# Side-chain replacements in a nanobody against an Actinomycetota toxin

An arginine on one of the target's strands stood out at this site, because it offered the starting nanobody both a backbone to pair with and a charged side chain. The target was a toxin from Actinomycetota, possibly just one domain of it.

Target sequence: MLERITVHPRITRRHPDIQAADVEPAWRSAIAVRRRNYDPPEYYAAAGADSHGRLLEMVGVELDDGSLLIFHAMRLTDKMAQELQVRREST

Starting nanobody: EVQLVESGGGVVQPGGSLRLSCAASGSIPRILLMAWYRQAPGKQRELVALITNGGDRLSADSVKGRFTISRVNAKDTVYLQMNSLRPEDTALYYCYMKSTYGGPHSTYWGQGTLVTVSS

Predicted starting complex, target first:
Amino acid sequence: MLERITVHPRITRRHPDIQAADVEPAWRSAIAVRRRNYDPPEYYAAAGADSHGRLLEMVGVELDDGSLLIFHAMRLTDKMAQELQVRREST
Amino acid sequence: EVQLVESGGGVVQPGGSLRLSCAASGSIPRILLMAWYRQAPGKQRELVALITNGGDRLSADSVKGRFTISRVNAKDTVYLQMNSLRPEDTALYYCYMKSTYGGPHSTYWGQGTLVTVSS
């Protein structure tokens, strides 16, 4: 079954510079993903680059209809990078 | 079709250094990020390091402080400087690039270059 992705509008409300069009491609080509739990509903943490070259952290939940709802996205933090076993480096 | 070509792999003693290079066989407009992945026998492919067009960099915890990714803006070329190499760094190293050209999910992979760190 192909996974459909929905991006929760609260992301843009909290982070006006991040739109749904930024989030979905970053998730589909995520560079790191970790499943947070195994009992439904399944939650996933991920990091990926959006179309603007920004590294985003994201959290999604698998819904009953088989789709994925991404309800958190923002610029990648050190805390999420640590959860994903990667490290941000200074420029 | 454009392909990525890696070079610079080889055999080196522990503590040694290697520099991997990757270039596209043609032009890839609008590259958003470049990265190196590696895969050791019997293991899953893992991210080693990446650099975005915006200047953000990530690296795996396992290579922190030893590997440095860099790019040349005038060319579609990415490098991985590998220092203080350890036997556990032995793997096939793959170049990766993501672009918006031809769609929002245009990705390119190289065939890999082998790095062997003999103890």

All structures here were computed, and every statement about binding came from a prediction of the interface, with nothing measured. Residues are numbered sequentially along each chain, without an antibody numbering scheme.

That arginine was the target's R87. The nanobody's CDR2 ran alongside it, with S59 hydrogen-bonded to its backbone, while framework D61 formed a salt bridge with its side chain. Binder L50 lay against target I31, and binder L58 against target L55, L76, V86 and R88. CDR1 touched the target's S51 loop, and CDR3 reached target P25 and S29.

Each candidate was compared with the parent sequence, meaning the best design up to that point.

## D56Y and R57E

The candidate with D56Y and R57E in CDR2 ranked far worse. Binder D56 had only grazed target G53, L55 and R75, while R57 had paired backbones with target E89 and rested against it. No reliable complex was predicted afterwards. A glutamate beside E89 may have been repelled, or the tyrosine may have been too bulky, but the two could not be separated.

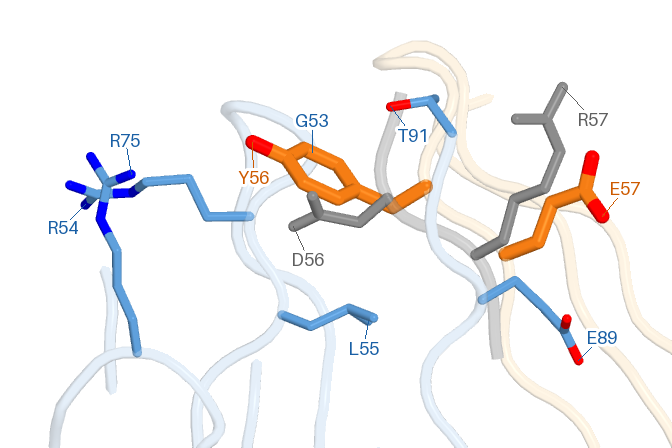
R57E and D56Y near target L55, R75 and E89, with old side chains in gray, new ones in orange and target residues in blue. Dashes in these pictures mark polar contacts in a single prediction; the description keeps to bonds found in a majority of the models.

## T100L

T100L in CDR3 left the ranking about where it was. Leucine lay against target S51 just as threonine had, so the hydroxyl appeared dispensable. New hydrogen bonds from binder D56 and R57 to the backbones of target L55 and T91 brought no net gain, and the parent sequence stayed.

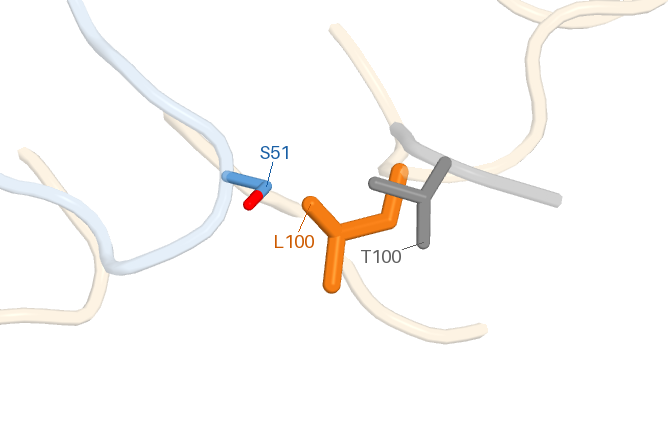
T100L beside target S51.

## G54A and D56E

Together, G54A and D56E in CDR2 gave a better predicted binder, which became the parent sequence. Binder G54 had made no consistent contact, whereas alanine rested on target G53. E56, unlike the loosely placed aspartate, packed against target R54 and L55, hydrogen-bonded to the L55 backbone and formed a salt bridge with R75.

The extra methylene plausibly brought the carboxylate within reach, though neither replacement was tested alone. Elsewhere, binder L32 picked up target A49, and binder K98 lost its hydrogen bond to target S29.

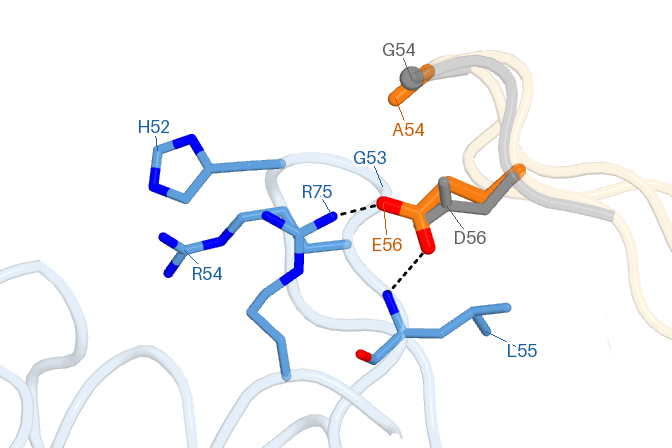
D56E and G54A with target G53, R54, L55 and R75.

## G55D and S59D

Adding G55D and S59D to CDR2 had no clear predicted effect, and neither was kept. Binder G55 had brushed target T91, and its replacement found no stable partner. D59 retained the backbone bond to target R87 and added a salt bridge to it, but it also put a negative charge against target E89, where serine had made a hydrogen bond. Attraction and repulsion may have canceled.

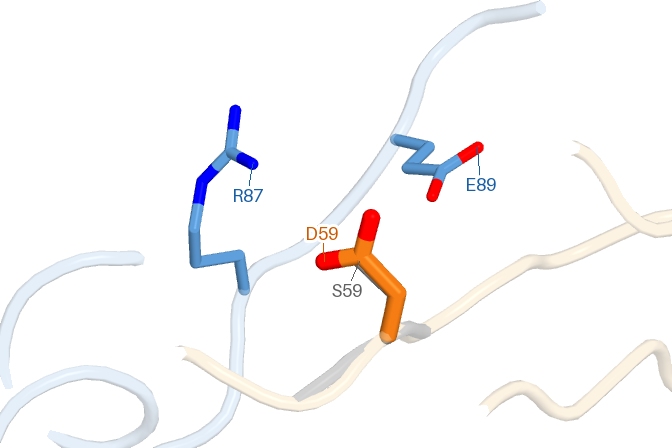
S59D with target R87 and E89.

## L58Q

L58Q in CDR2 had a strongly negative predicted effect. In the parent sequence, this leucine lay among target I31, L55, V86, R87 and R88; with glutamine, no dependable pose emerged. Aliphatic side chains and arginine stems make a largely greasy surface, where an amide would probably give up water without finding new hydrogen-bond partners.

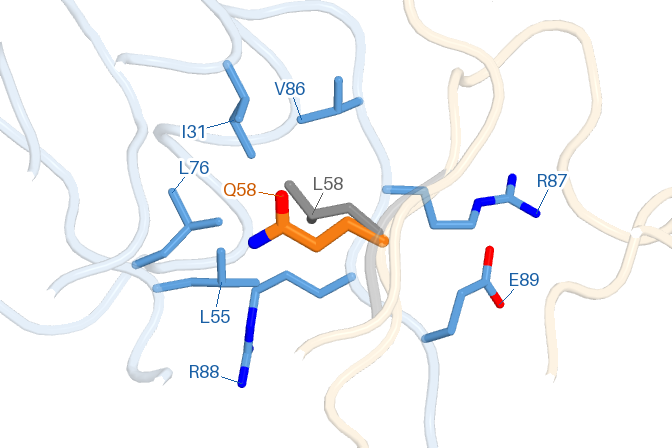
L58Q laid onto the earlier design's pose, among target I31, L55, L76, V86, R87 and R88.

## L33I and L58I

With L33I in CDR1 and L58I in CDR2, the candidate ranked level with the parent sequence and was not adopted. Binder I33 settled on target A49, which leucine had only skimmed. I58 lost target L55 but held I31, V86, R87 and R88. Set beside the glutamine result, this suggested that hydrophobic character mattered more at position 58 than exact branching.

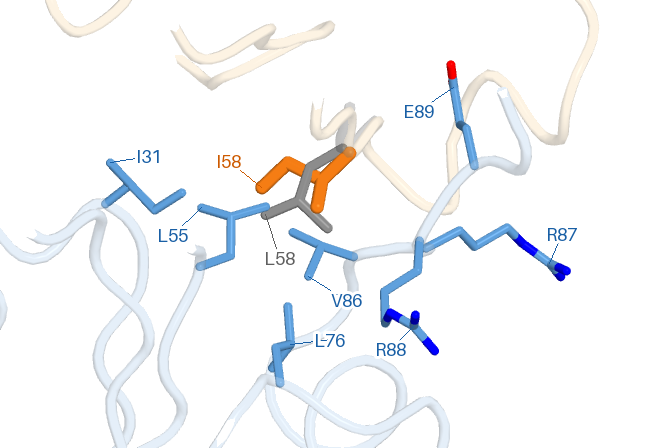
L58I among target I31, L55, V86, R87 and R88.

## N53S and S59G

The CDR2 pair N53S and S59G ranked better and was carried forward. Binder residue 53 stayed at the fringe of target H52 and G53. G59 gave up serine's hydrogen bond to target E89 while keeping the backbone bond to R87.

The gains appeared farther away. Framework Y37 bonded to the backbone of target I31, binder K98 regained target S29, and binder H105 lay against target P25. The smaller residues may have let the nanobody settle differently, but the local contacts did not explain the improvement or say which replacement caused it.

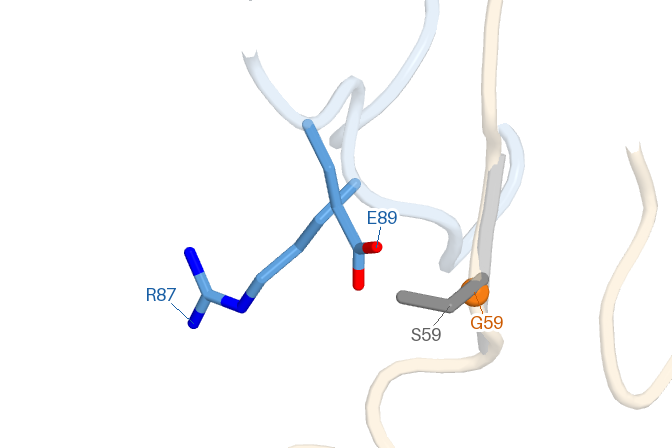
S59G beside target R87 and E89.

## L32V and Y96A

L32V in CDR1 with Y96A in CDR3 made little difference to the ranking, so the parent sequence stood. Binder L32 had covered target A49, D50, S51 and G53, while valine reached only S51. Alanine dropped the faint contact between binder Y96 and target S29.

The hydrogen bonds from binder Y37 to target I31 and from K98 to S29 disappeared. Binder H105 may have compensated by bonding to S29 and leaning on target D50.

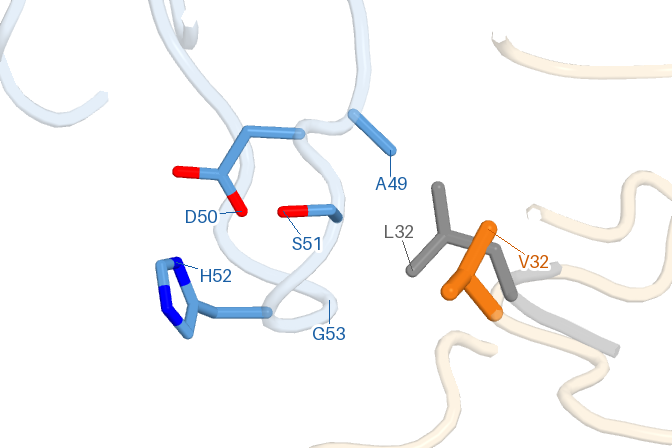
L32V at target A49, D50, S51 and G53.

## L50F

L50F in CDR2 produced a much poorer predicted binder. Leucine had packed on target I31, and phenylalanine touched both I31 and L55. However, binder Y37 lost its bond to the I31 backbone, and binder D61 lost its salt bridge with target R87. The ring was probably too large for the space and disturbed the fit around it.

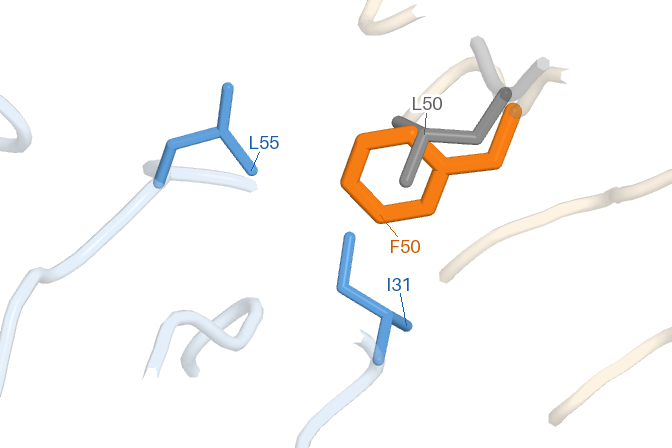
L50F against target I31 and L55.

## Y96W

The predicted effect of Y96W in CDR3 was neutral, and it was not retained. Tyrosine had hardly reached target S29, whereas tryptophan packed on target I31, and binder L33 gained target A49. Meanwhile binder T52 and A54 lost hold of target G53, including the hydrogen bond from T52. Contact seemed to have been traded from one patch to another.

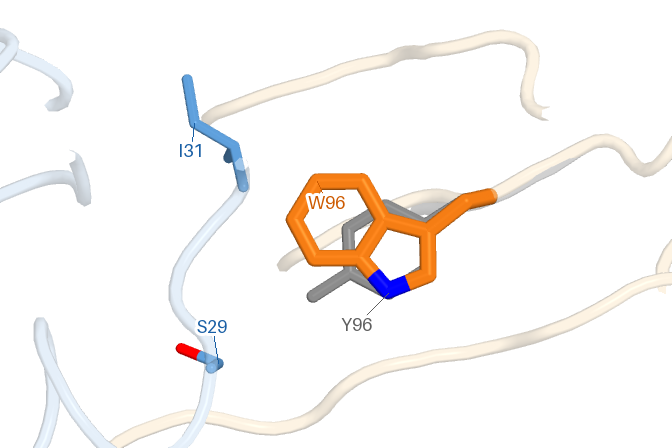
Y96W near target S29 and I31.

## K98Q

K98Q in CDR3 ranked far better and became the parent sequence. Lysine had rested on target S29 and hydrogen-bonded to it, and glutamine bonded to that residue's backbone. Binder L33 gained packing on target I31, R57 on T91, and H105 on S29.

The lysine had no acidic partner, and its bond to S29 had come and gone between designs. A neutral amide likely kept a polar contact without the cost of partly burying a charge. As a lone replacement, it could be credited with the gain.

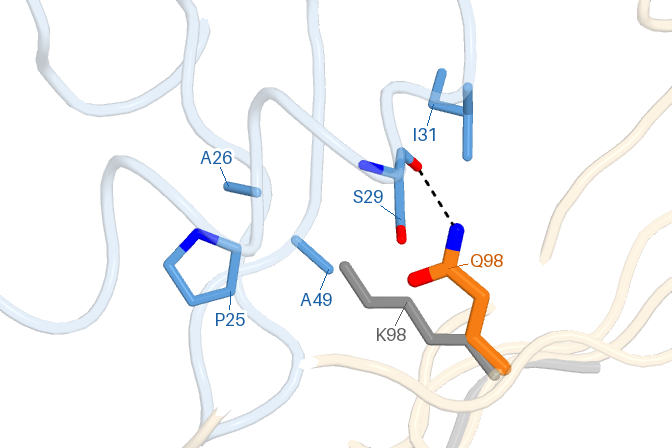
K98Q with target P25, A26, S29, I31 and A49.

## T52K and G59D

Combining T52K and G59D in CDR2 made the ranking fall sharply. Binder T52 had bonded to the backbone of target G53 and fitted against G53 and L55, while G59 had paired with target R87. The candidate had no trustworthy pose. Aspartate at 59 had been tolerated in an earlier background, so a long, charged lysine in the threonine's snug spot was the likelier cause, though it was not isolated.

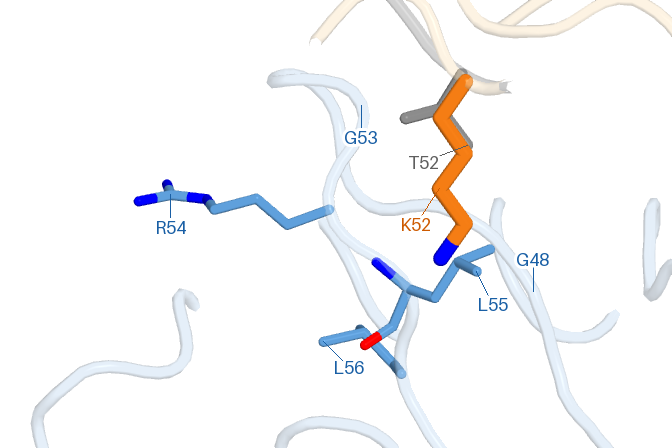
T52K laid onto the earlier design's pose, near target G53, R54 and L55.

## L33H and G103S

L33H in CDR1 and G103S in CDR3 had a large negative effect on predicted binding. Histidine still lay on target I31, as leucine had, and serine lost glycine's slight contact with target P25. Binder L58 gained I31, but binder Y37 lost its bond to I31, L50 lost target L55, and D61 lost its backbone pairing with target Q85.

A polar ring may have suited I31 poorly, or the CDR3 loop may have needed glycine's flexibility.

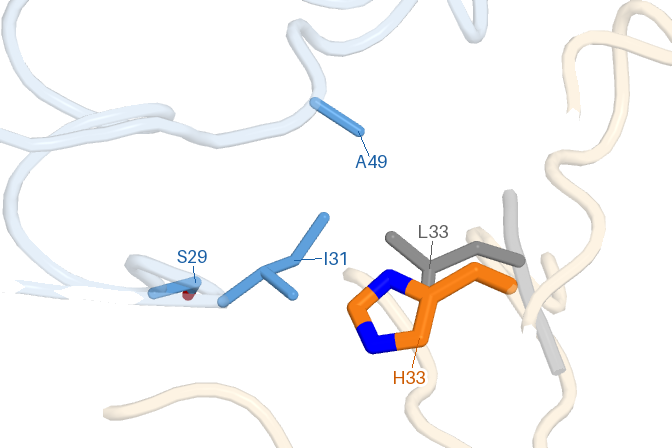
L33H near target S29, I31 and A49.

## L50R

The candidate carrying L50R in CDR2 was a far poorer predicted binder. Leucine had been seated on target I31 and L55, and with arginine no convincing complex was obtained. Bulk and an unpaired charge both seemed ill suited to that hydrophobic spot. Since uncharged phenylalanine had also fared badly, size may have been a shared problem.

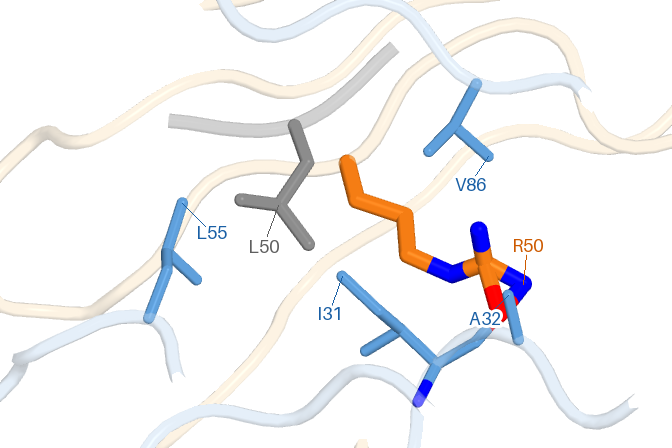
L50R near target I31, A32, L55 and V86.

## T107I

T107I in CDR3 ranked much the same, leaving the parent sequence in place. Both side chains made only marginal contact with target S29. At the rim of the interface, exchanging a hydroxyl for hydrocarbon apparently mattered little.

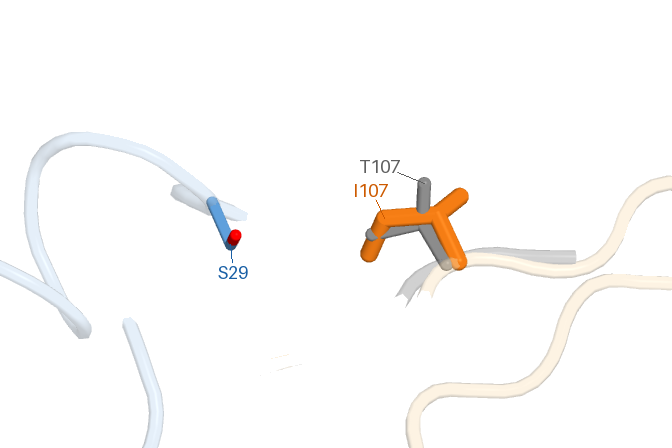
T107I near target S29.

## L32S and T107V

L32S in CDR1 with T107V in CDR3 ranked worse. Binder L32 had spread over target A49, S51 and G53, whereas serine merely grazed D50 and G53. V107 remained as distant from target S29 as threonine had been.

Because isoleucine at 107 had been harmless, position 32 was the more probable cause. Valine had been tolerated there with reduced contact, so serine may have been too polar as well as too small.

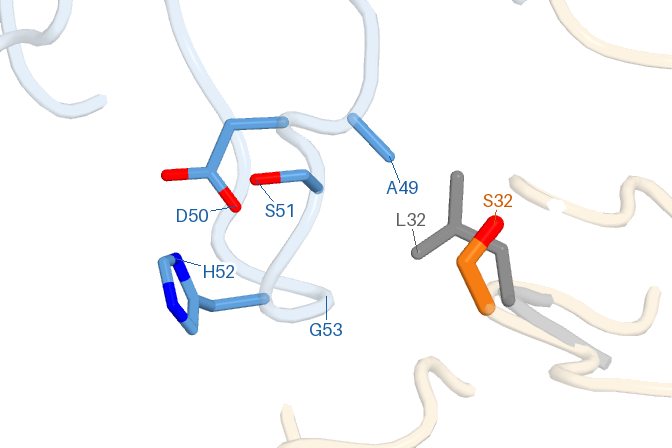
L32S at target A49, D50, S51 and G53.

## L50F and G59E

For L50F and G59E in CDR2, the predicted effect was strongly negative. Phenylalanine contacted target I31 and L55, as leucine had. E59 kept the backbone bond to target R87 but pressed its charge against target E89, and binder R57 lost target T91. L50F alone had already caused a large drop in an earlier parent sequence, so any added cost from the glutamate remained uncertain.

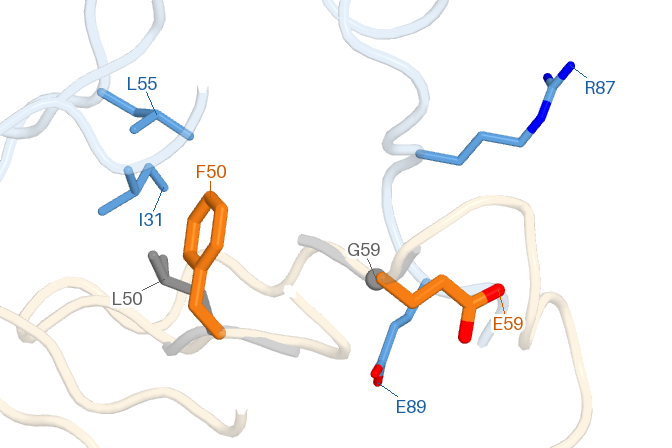
G59E and L50F with target I31, L55, R87 and E89.

## G59T

G59T in CDR2 ranked neither better nor worse and was not kept. Threonine preserved glycine's backbone bond to target R87, and it also hydrogen-bonded to and lay against target E89. Possibly offsetting this, binder K64 came near the like-charged R87, and binder R57 lost target T91.

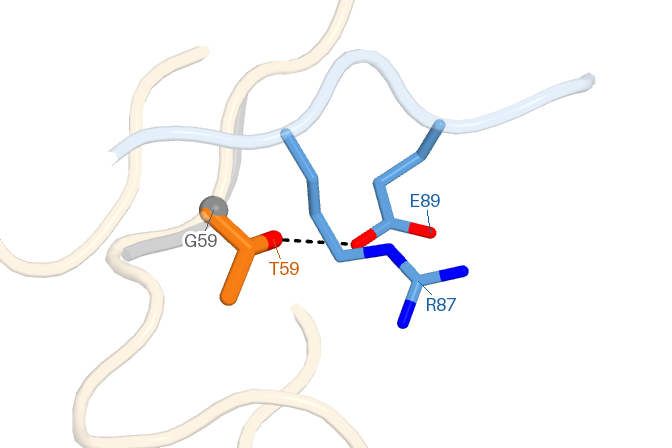
G59T beside target R87 and E89.

## The best design and what the target favored

The best design came from the K98Q candidate and also carried N53S, G54A, D56E and S59G. It ranked far better than the start, with a confidently predicted interface.

Final sequence: EVQLVESGGGVVQPGGSLRLSCAASGSIPRILLMAWYRQAPGKQRELVALITSAGERLGADSVKGRFTISRVNAKDTVYLQMNSLRPEDTALYYCYMQSTYGGPHSTYWGQGTLVTVSS

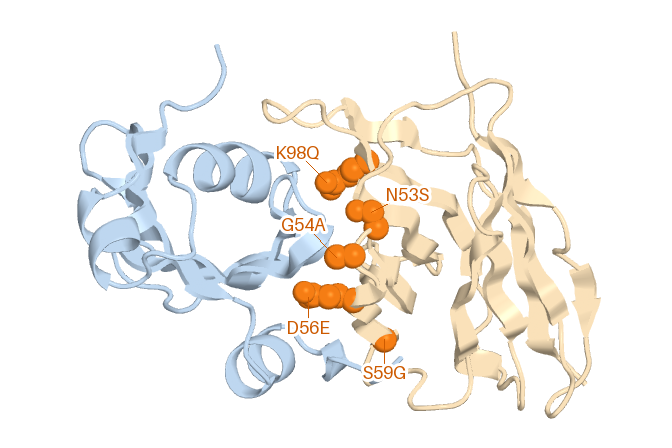
The final complex, with the target in pale blue, the binder in pale orange and side chains that differ from the start as orange spheres.

The predictions favored medium-sized aliphatic side chains on the target's hydrophobic patch around I31, L55 and V86. That meant leucine at binder 50 and leucine or isoleucine at 58, with aliphatic residues also preferred at 32 and probably 33.

Around that patch, the favored polar contacts went largely to target backbone: binder Q98 to S29, Y37 to I31, T52 to G53, and residues 57, 59 and 61 to E89, R87 and Q85. Neutral glutamine at 98 was the clearest single gain. Glutamate at binder 56, reaching target R75, was favored together with alanine at 54. Position 59 accepted glycine or threonine, while 96, 100 and 107 were permissive toward the residues tried.

The predictions argued most directly against phenylalanine or arginine at binder 50 and glutamine at 58. Lysine at 52, serine at 32, histidine at 33 and glutamate at 57 or 59 beside target E89 also looked worth avoiding, although each was seen only alongside another replacement.